# Designing a minibinder against tRNA 2-thiouridine synthesizing protein C

The surface covered by the binder combines a helix, its adjoining loop and the exposed edge of a β-sheet near the target's C-terminus. It belongs to tRNA 2-thiouridine synthesizing protein C from Umboniibacter, and the binder is an 85-residue miniprotein.

Target sequence: MRDLLICFTSDPYATPVAQERIDLLIAALNFDRDAALLLLGPSALALNTVQSPSFAKSAAAKLQLLELFDLEDIFVCSSSLPKQTVVPVKELPKSELKALMDEFKNVWIL

Starting binder: SEEEAEEEGQEFLEENPDVFEEVLELQEDGKKKIYIVPTKLSKKTIKLLKEFIEIFKEIKGVKIIVVLDKEEALDYIEEEEEEEN

Backbone model:
């Protein structure tokens, strides 16, 4: 049984709140746990290699920072997967989402 | 023990009522699932959530789900029920 799955559902560029949540996780979680990330729906936009944020820092850069701190698994639904991603990801079909969430003792849907 | 963890968890929630807006407990698939809706996400909230999930670290019959939106919590519950059919 794995420890913690963190799931994002919101477009990281639609509001400042999504970026603030990522920043809070980086600052507060310390990633000293067995943790994985799940990008559902619009949150997969953070994986894009082409981004032009005017007033927000790149979400892709934040994902790269998370990977550096031992977040080993980043999952994304097949329907949301970009052609190129800034970090390695694990693709899964929507039908496998429950099975993935069931592998973790703690699931945070942020 | 599971009983000790549940008592400690209940005390933890009662000590932090301004952080945890709503808590729901359900029995599903032979497991107790604890759904937590925090008031907002902050450094304090994340720190307290880390402490809460640690209370149940060794308890195999408990799953903890944190949701920032009550409607998302209800959607998550409904999705699991559909898969049982």

At the start, the binder's second helix lies against the target's Leu24, Leu25, Ala28 and Trp108, while its third strand pairs with the target's Lys105 to Ile109.

All structures and binding outcomes here are computational estimates, and none has been measured. Each round makes one or more swaps in the reference, the best design so far, and is compared with it.

## 1. Position 65

With methionine in place of Ile65, in the binder's third strand, predicted binding is essentially unchanged. Isoleucine only grazes the target's Val107 and Ile109. The longer methionine packs against Val107, but apparently adds little, and the starting design remains the reference.

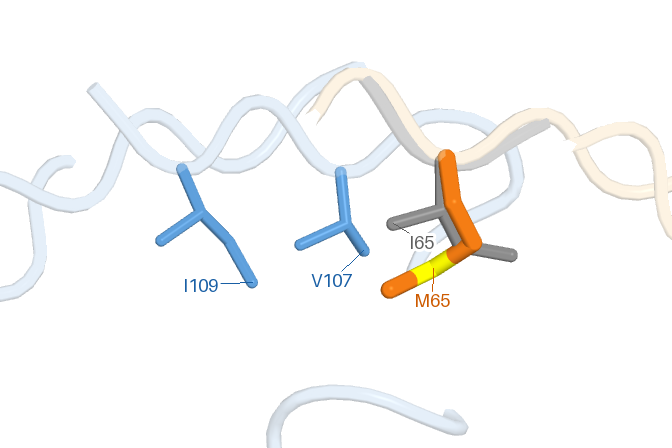
Methionine in place of Ile65 beside the target's Val107 and Ile109, with the old side chain gray, the new one orange and target residues blue. These views use one predicted model apiece and draw its polar contacts as dashes; some don't hold up in repeat predictions, and the text doesn't count them.

## 2. Positions 49, 56, 66 and 67

This round puts asparagine in place of Leu49, tryptophan in place of Phe56, proline in place of Val66 and threonine in place of Val67. Predicted binding is far weaker, and the swaps are dropped.

The variant has no reliable modelled placement, so we reason from the old contacts. Binder Leu49 and Val66 pack against the target's Trp108, and Val66 makes backbone hydrogen bonds with the target's Val107 and Ile109. Proline lacks the amide hydrogen needed for this pairing, making it a plausible but unproven culprit.

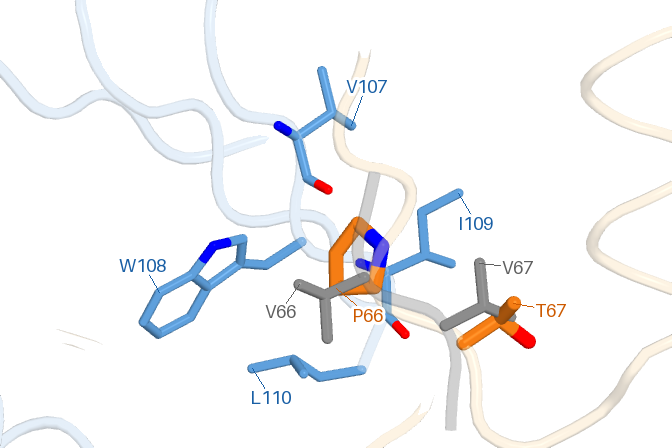
Proline in place of Val66 and threonine in place of Val67, overlaid on the earlier pose beside target residues Val107 to Leu110.

## 3. Positions 50, 62, 64 and 66

Next come glutamine in place of Lys50, glutamine in place of Val62, and tryptophan in place of both Ile64 and Val66. The variant is predicted to bind much more weakly and is set aside.

Its position on the target is uncertain. In the reference, binder Lys50 hydrogen-bonds to the backbone of the target's Ala28 and Leu29, while the other three residues bond through their backbones to the target's Lys105, Val107 and Ile109. Bulky tryptophans may crowd this pairing, though no swap is isolated.

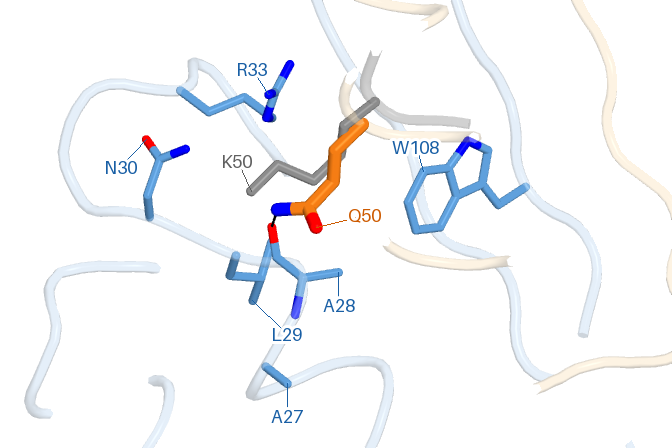
Glutamine in place of Lys50, with the target's Ala27 to Asn30, Arg33 and Trp108.

## 4. Position 68

Threonine in place of Leu68, in the loop after the third strand, leaves predicted binding about level. Leucine packs against the target's Arg21 and Leu110. Threonine keeps the Leu110 contact and the backbone bond to the target's Ile109, and hydrogen-bonds to Arg21 instead. A polar contact seems to serve as well as packing here, but the reference stays.

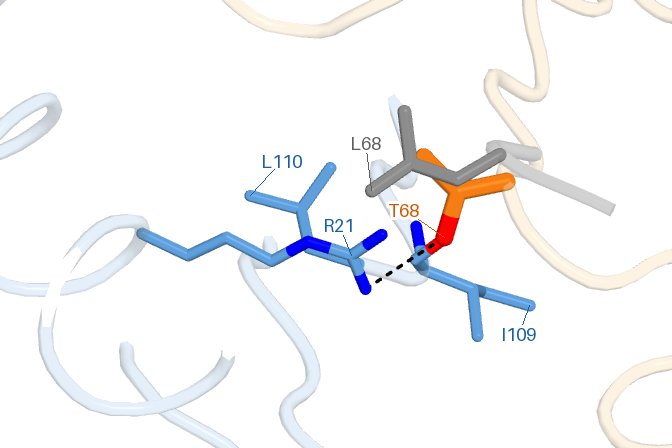
Threonine in place of Leu68, near the target's Arg21, Ile109 and Leu110.

## 5. Position 83

With glutamine in place of Glu83, in the third helix, the binder is predicted to bind about as well as before. Either residue rests against the target's Lys98, so the negative charge appears dispensable. The reference keeps glutamate.

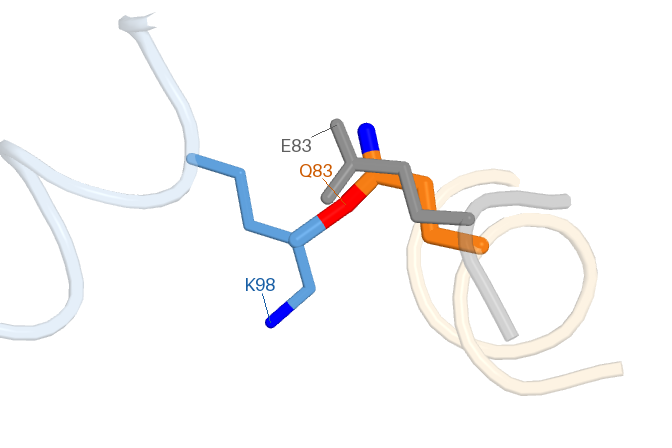
Glutamine in place of Glu83, beside the target's Lys98.

## 6. Positions 29, 66, 68 and 72

The binder receives isoleucine in place of Asp29, proline in place of Val66, phenylalanine in place of Leu68 and aspartate in place of Glu72. It is predicted to bind far worse, and nothing is kept.

No dependable complex emerges. Binder Asp29 and Glu72 hardly reach the target, whereas Val66 and Leu68 pair with the backbone of its edge strand. Suspicion again falls on proline, although it is never tried alone.

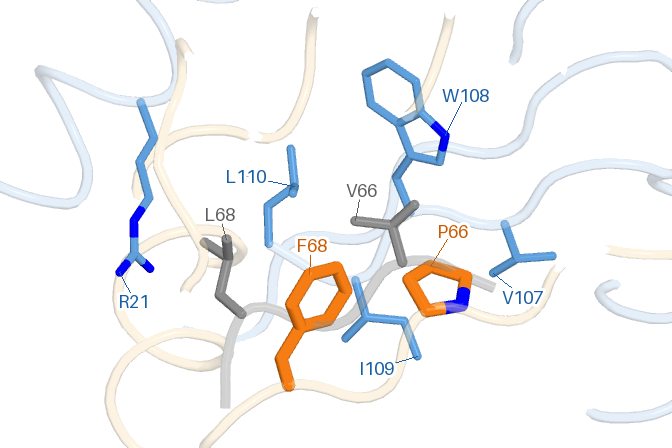
Phenylalanine in place of Leu68 and proline in place of Val66, superimposed on the earlier pose near the target's Arg21 and Val107 to Leu110.

## 7. Positions 50, 53, 63 and 83

Here we have tyrosine in place of Lys50, serine in place of Ile53, phenylalanine in place of Lys63 and aspartate in place of Glu83. Predicted binding is much weaker, so the reference stands.

The variant cannot be placed with confidence. Serine is probably too small to reproduce the packing of binder Ile53 against the target's Arg33 and Asn106. Phenylalanine's side chain cannot supply the hydrogen bonds that Lys63 donates to the backbone of the target's Met101 and Phe104. Either loss could contribute.

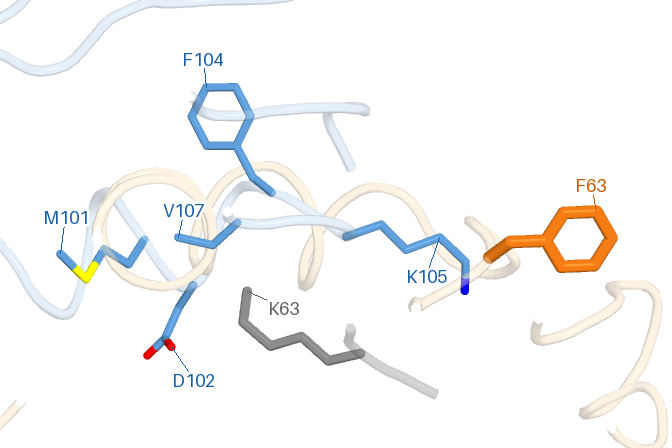
Phenylalanine in place of Lys63, overlaid on the earlier pose with the target's Met101, Asp102, Phe104, Lys105 and Val107.

## 8. Positions 41, 56, 68 and 80

With glutamate in place of Leu41, tryptophan in place of Phe56, isoleucine in place of Leu68 and arginine in place of Glu80, the binder is predicted to bind far more weakly. The variant is discarded.

In the binder's loop, Leu41 packs against the target's Arg21 and Leu110. Glutamate trades this for a salt bridge to Arg21, but sits near the target's negative Glu20. Similarly, binder Arg80 bridges to the target's Asp102 while approaching its positive Lys98. Binder Ile68 loses Arg21 packing, and Trp56 keeps the backbone bond to the target's Lys105. Nearby like charges may offset the new salt bridges, but the effects cannot be separated.

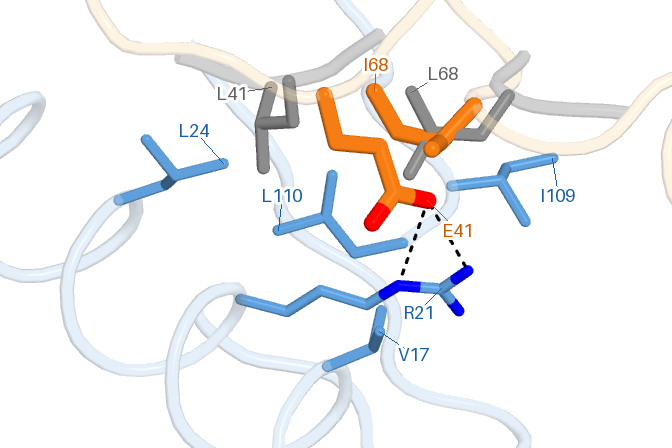
Glutamate in place of Leu41 and isoleucine in place of Leu68, with the target's Val17, Arg21, Leu24, Ile109 and Leu110.

## 9. Positions 31, 59, 63 and 80

This variant has valine in place of Lys31, glutamine in place of Ile59, valine in place of Lys63 and glutamine in place of Glu80. Predicted binding is far weaker, and it goes no further.

Without a trustworthy pose, the cause stays open. Binder Lys31 only brushes the target, and Ile59 bonds through its backbone to the target's Lys105. As in round 7, the amino group of binder Lys63 is gone, which suggests that its hydrogen bonds matter.

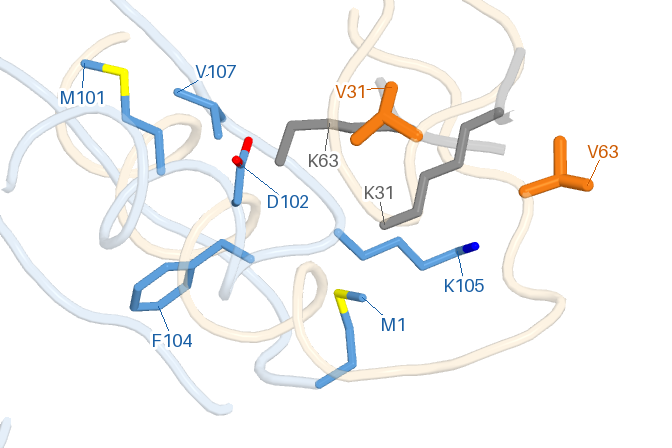
Valine in place of Lys63 and Lys31, superimposed on the earlier pose near the target's Met1, Met101, Asp102, Phe104, Lys105 and Val107.

## 10. Positions 49, 50, 53 and 56

The second helix takes valine in place of Leu49, glutamate in place of Lys50, methionine in place of Ile53 and tyrosine in place of Phe56. This design is predicted to bind more tightly and becomes the reference.

Binder Glu50 gives up lysine's hydrogen bonds for one to the backbone of the target's Asn30, forms a salt bridge with its Arg33 and packs against its Trp108. Flexible Met53 leaves Arg33 and reaches the target's Leu4 and Trp108. Binder Val49 and Tyr56 retain their predecessors' contacts, while Lys43 and Lys47 now meet the target's Ala28. Better charge matching and fuller packing plausibly help, but the credit belongs to the set.

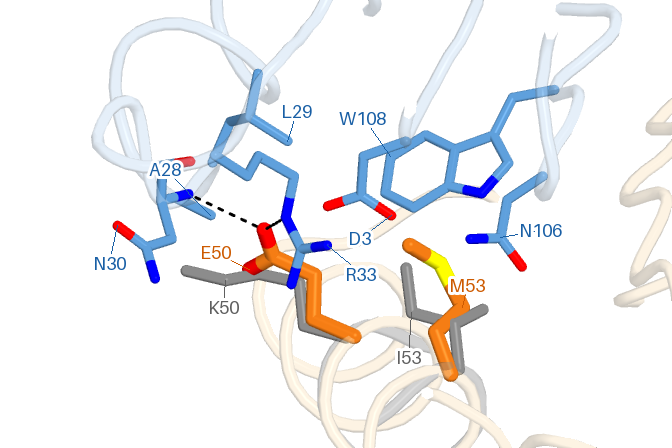
Glutamate in place of Lys50 and methionine in place of Ile53, among the target's Asp3, Ala28 to Asn30, Arg33, Asn106 and Trp108.

## 11. Position 41

Alanine in place of Leu41 makes little difference to predicted binding. The short side chain still touches the target's Arg21 but no longer reaches its Leu24 or Leu110, so that packing appears expendable. Leucine stays in the reference.

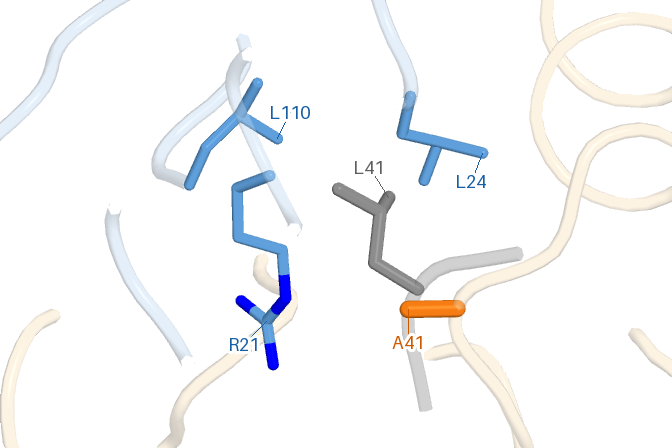
Alanine in place of Leu41, facing the target's Arg21, Leu24 and Leu110.

## 12. Position 78

Predicted binding holds steady with alanine in place of Glu78, in the third helix. Glutamate lies against the target's Lys98, whereas alanine makes no lasting contact. As in round 5, an acid beside this lysine seems to offer little. The swap is not adopted.

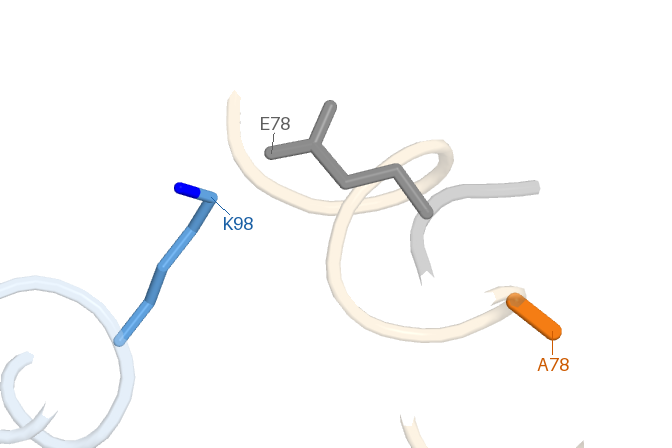
Alanine in place of Glu78, near the target's Lys98.

## 13. Position 50

With isoleucine in place of Glu50, the binder is predicted to bind worse. Isoleucine packs against the target's Phe31 and Trp108, but loses the salt bridge to Arg33 and the hydrogen bond to the Asn30 backbone. Binder Lys43 and Ile46 also shed contacts with the target's helix. This single swap suggests that hydrophobic packing cannot replace glutamate's polar interactions, and Glu50 is retained.

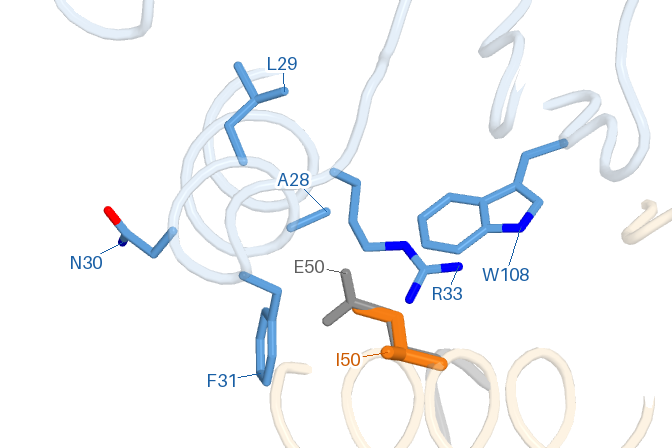
Isoleucine in place of Glu50, with the target's Ala28 to Phe31, Arg33 and Trp108.

## 14. Position 76

Aspartate in place of Tyr76, in the third helix, is predicted to bind about equally well. The ring's packing against the target's Met101 and Ile109 disappears, as does the backbone bond from binder Leu68 to Ile109. Neither seems essential, and the reference is unchanged.

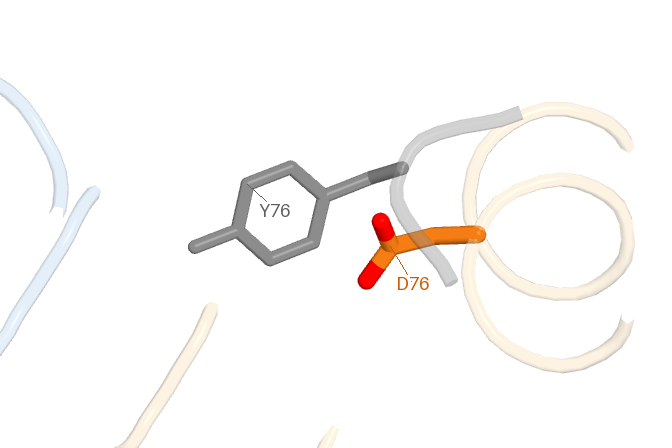
Aspartate in place of Tyr76, with the old binder overlaid on the new pose and no target residue close enough to draw.

## 15. Position 66

With serine in place of Val66, predicted binding is weaker. Serine preserves the backbone pairing with the target's Val107 and Ile109 and still touches its Trp108. However, binder Val67 loses its packing on Ile109, and a new salt bridge from binder Asp69 to the target's Arg21 evidently fails to compensate. Valine, which stays, probably suits the site because it favors strand geometry and offers tryptophan a compact nonpolar surface.

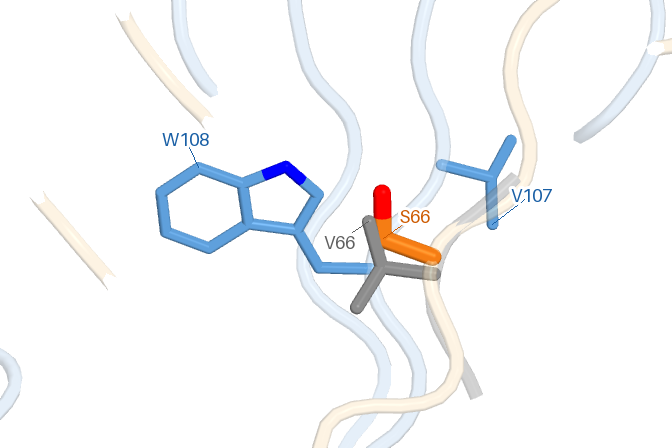
Serine in place of Val66, beside the target's Val107 and Trp108.

## 16. Position 67

With phenylalanine in place of Val67, predicted binding is stronger, and this design becomes the reference. Both side chains pack from the third strand against the target's Ile109, and the backbone bond between binder Leu68 and Ile109 is lost. The contacts alone do not explain the gain, though the broad ring may cover Ile109 more fully.

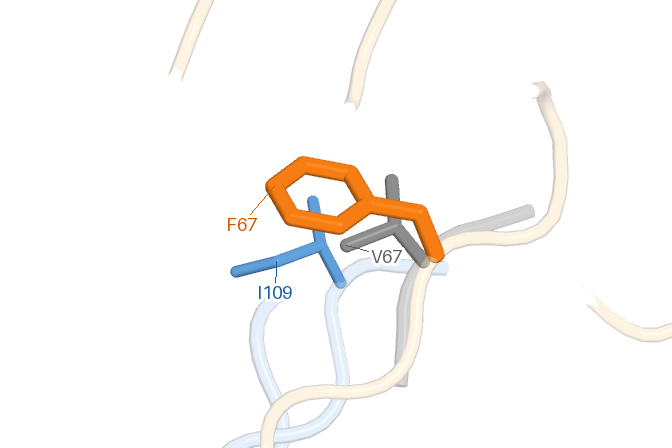
Phenylalanine in place of Val67, against the target's Ile109.

## 17. Position 67

Given leucine in place of Phe67, the binder is predicted to bind more weakly. Leucine still packs against the target's Ile109, and the backbone bond from binder Leu68 returns. Since phenylalanine outperforms both valine and leucine, ring size or shape probably matters beyond simple hydrophobicity. Phe67 remains.

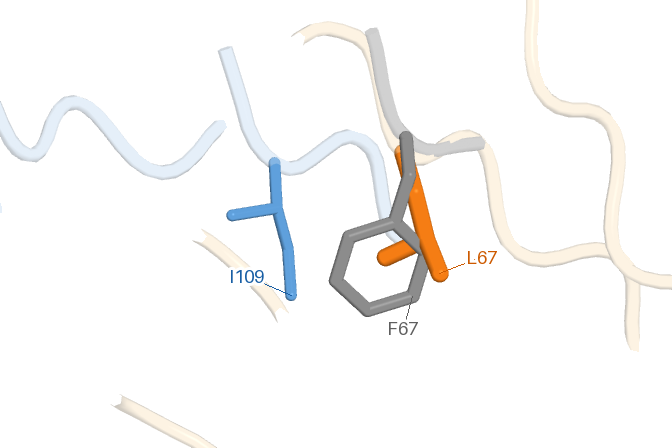
Leucine in place of Phe67, against the target's Ile109.

## 18. Positions 26, 41, 43 and 47

This round combines proline in place of Leu26, alanine in place of Leu41, leucine in place of Lys43 and glutamate in place of Lys47. The variant is predicted to bind much worse and is rejected.

Binder Leu43 touches the target's Leu24 and Ala27 where lysine touched Ala27 and Ala28, and Glu47 only skims Ala28. Binder Ile46 also loses the target's Leu24 and Leu25. Alanine at 41 is tolerated alone, so the other swaps, or the combination, are likelier causes. Pro26 makes no steady target contact but could distort the binder's first strand.

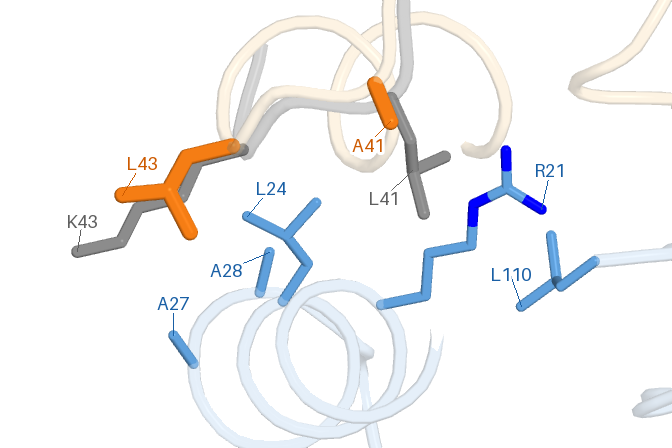
Leucine in place of Lys43 and alanine in place of Leu41, with the target's Arg21, Leu24, Ala27, Ala28 and Leu110.

## What this target wants from a binder

The best design comes from round 16 and carries Val49, Glu50, Met53, Tyr56 and Phe67. It is predicted to bind far better than the start, with a confidently modelled interface.

Final binder: SEEEAEEEGQEFLEENPDVFEEVLELQEDGKKKIYIVPTKLSKKTIKLVEEFMEIYKEIKGVKIIVFLDKEEALDYIEEEEEEEN

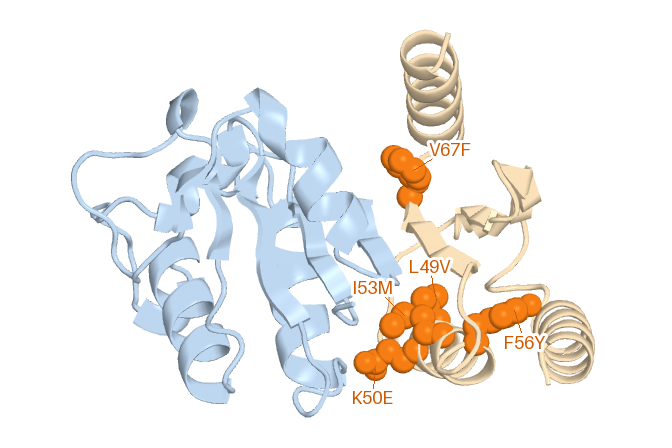
The final complex, with the target pale blue, the binder pale orange and side chains that differ from the start as orange spheres.

The predictions favor a binder strand paired with the target's edge from Lys105 to Ile109, using the backbone at positions 62, 64 and 66. Compact, nonpolar valine suits position 66 beside the target's Trp108, and an aromatic ring suits position 67 over its Ile109. Binder Lys63 is worth keeping for its hydrogen bonds, although it is never changed alone.

On the binder's second helix, the favored design places nonpolar Ile46, Val49 and Met53 around the target's Trp108, with Lys43 and Lys47 against its Ala28. Glutamate is preferred at position 50, joining binder Glu54 in salt bridges to the target's Arg33.

Binder positions 41, 65, 68, 76, 78 and 83 each tolerate the single swap tried. The predictions argue against serine at 66, isoleucine at 50 and smaller aliphatic residues at 67. Less certainly, because these come only in combinations, they discourage proline or tryptophan in the pairing strand and new charges placed beside like charges on the target.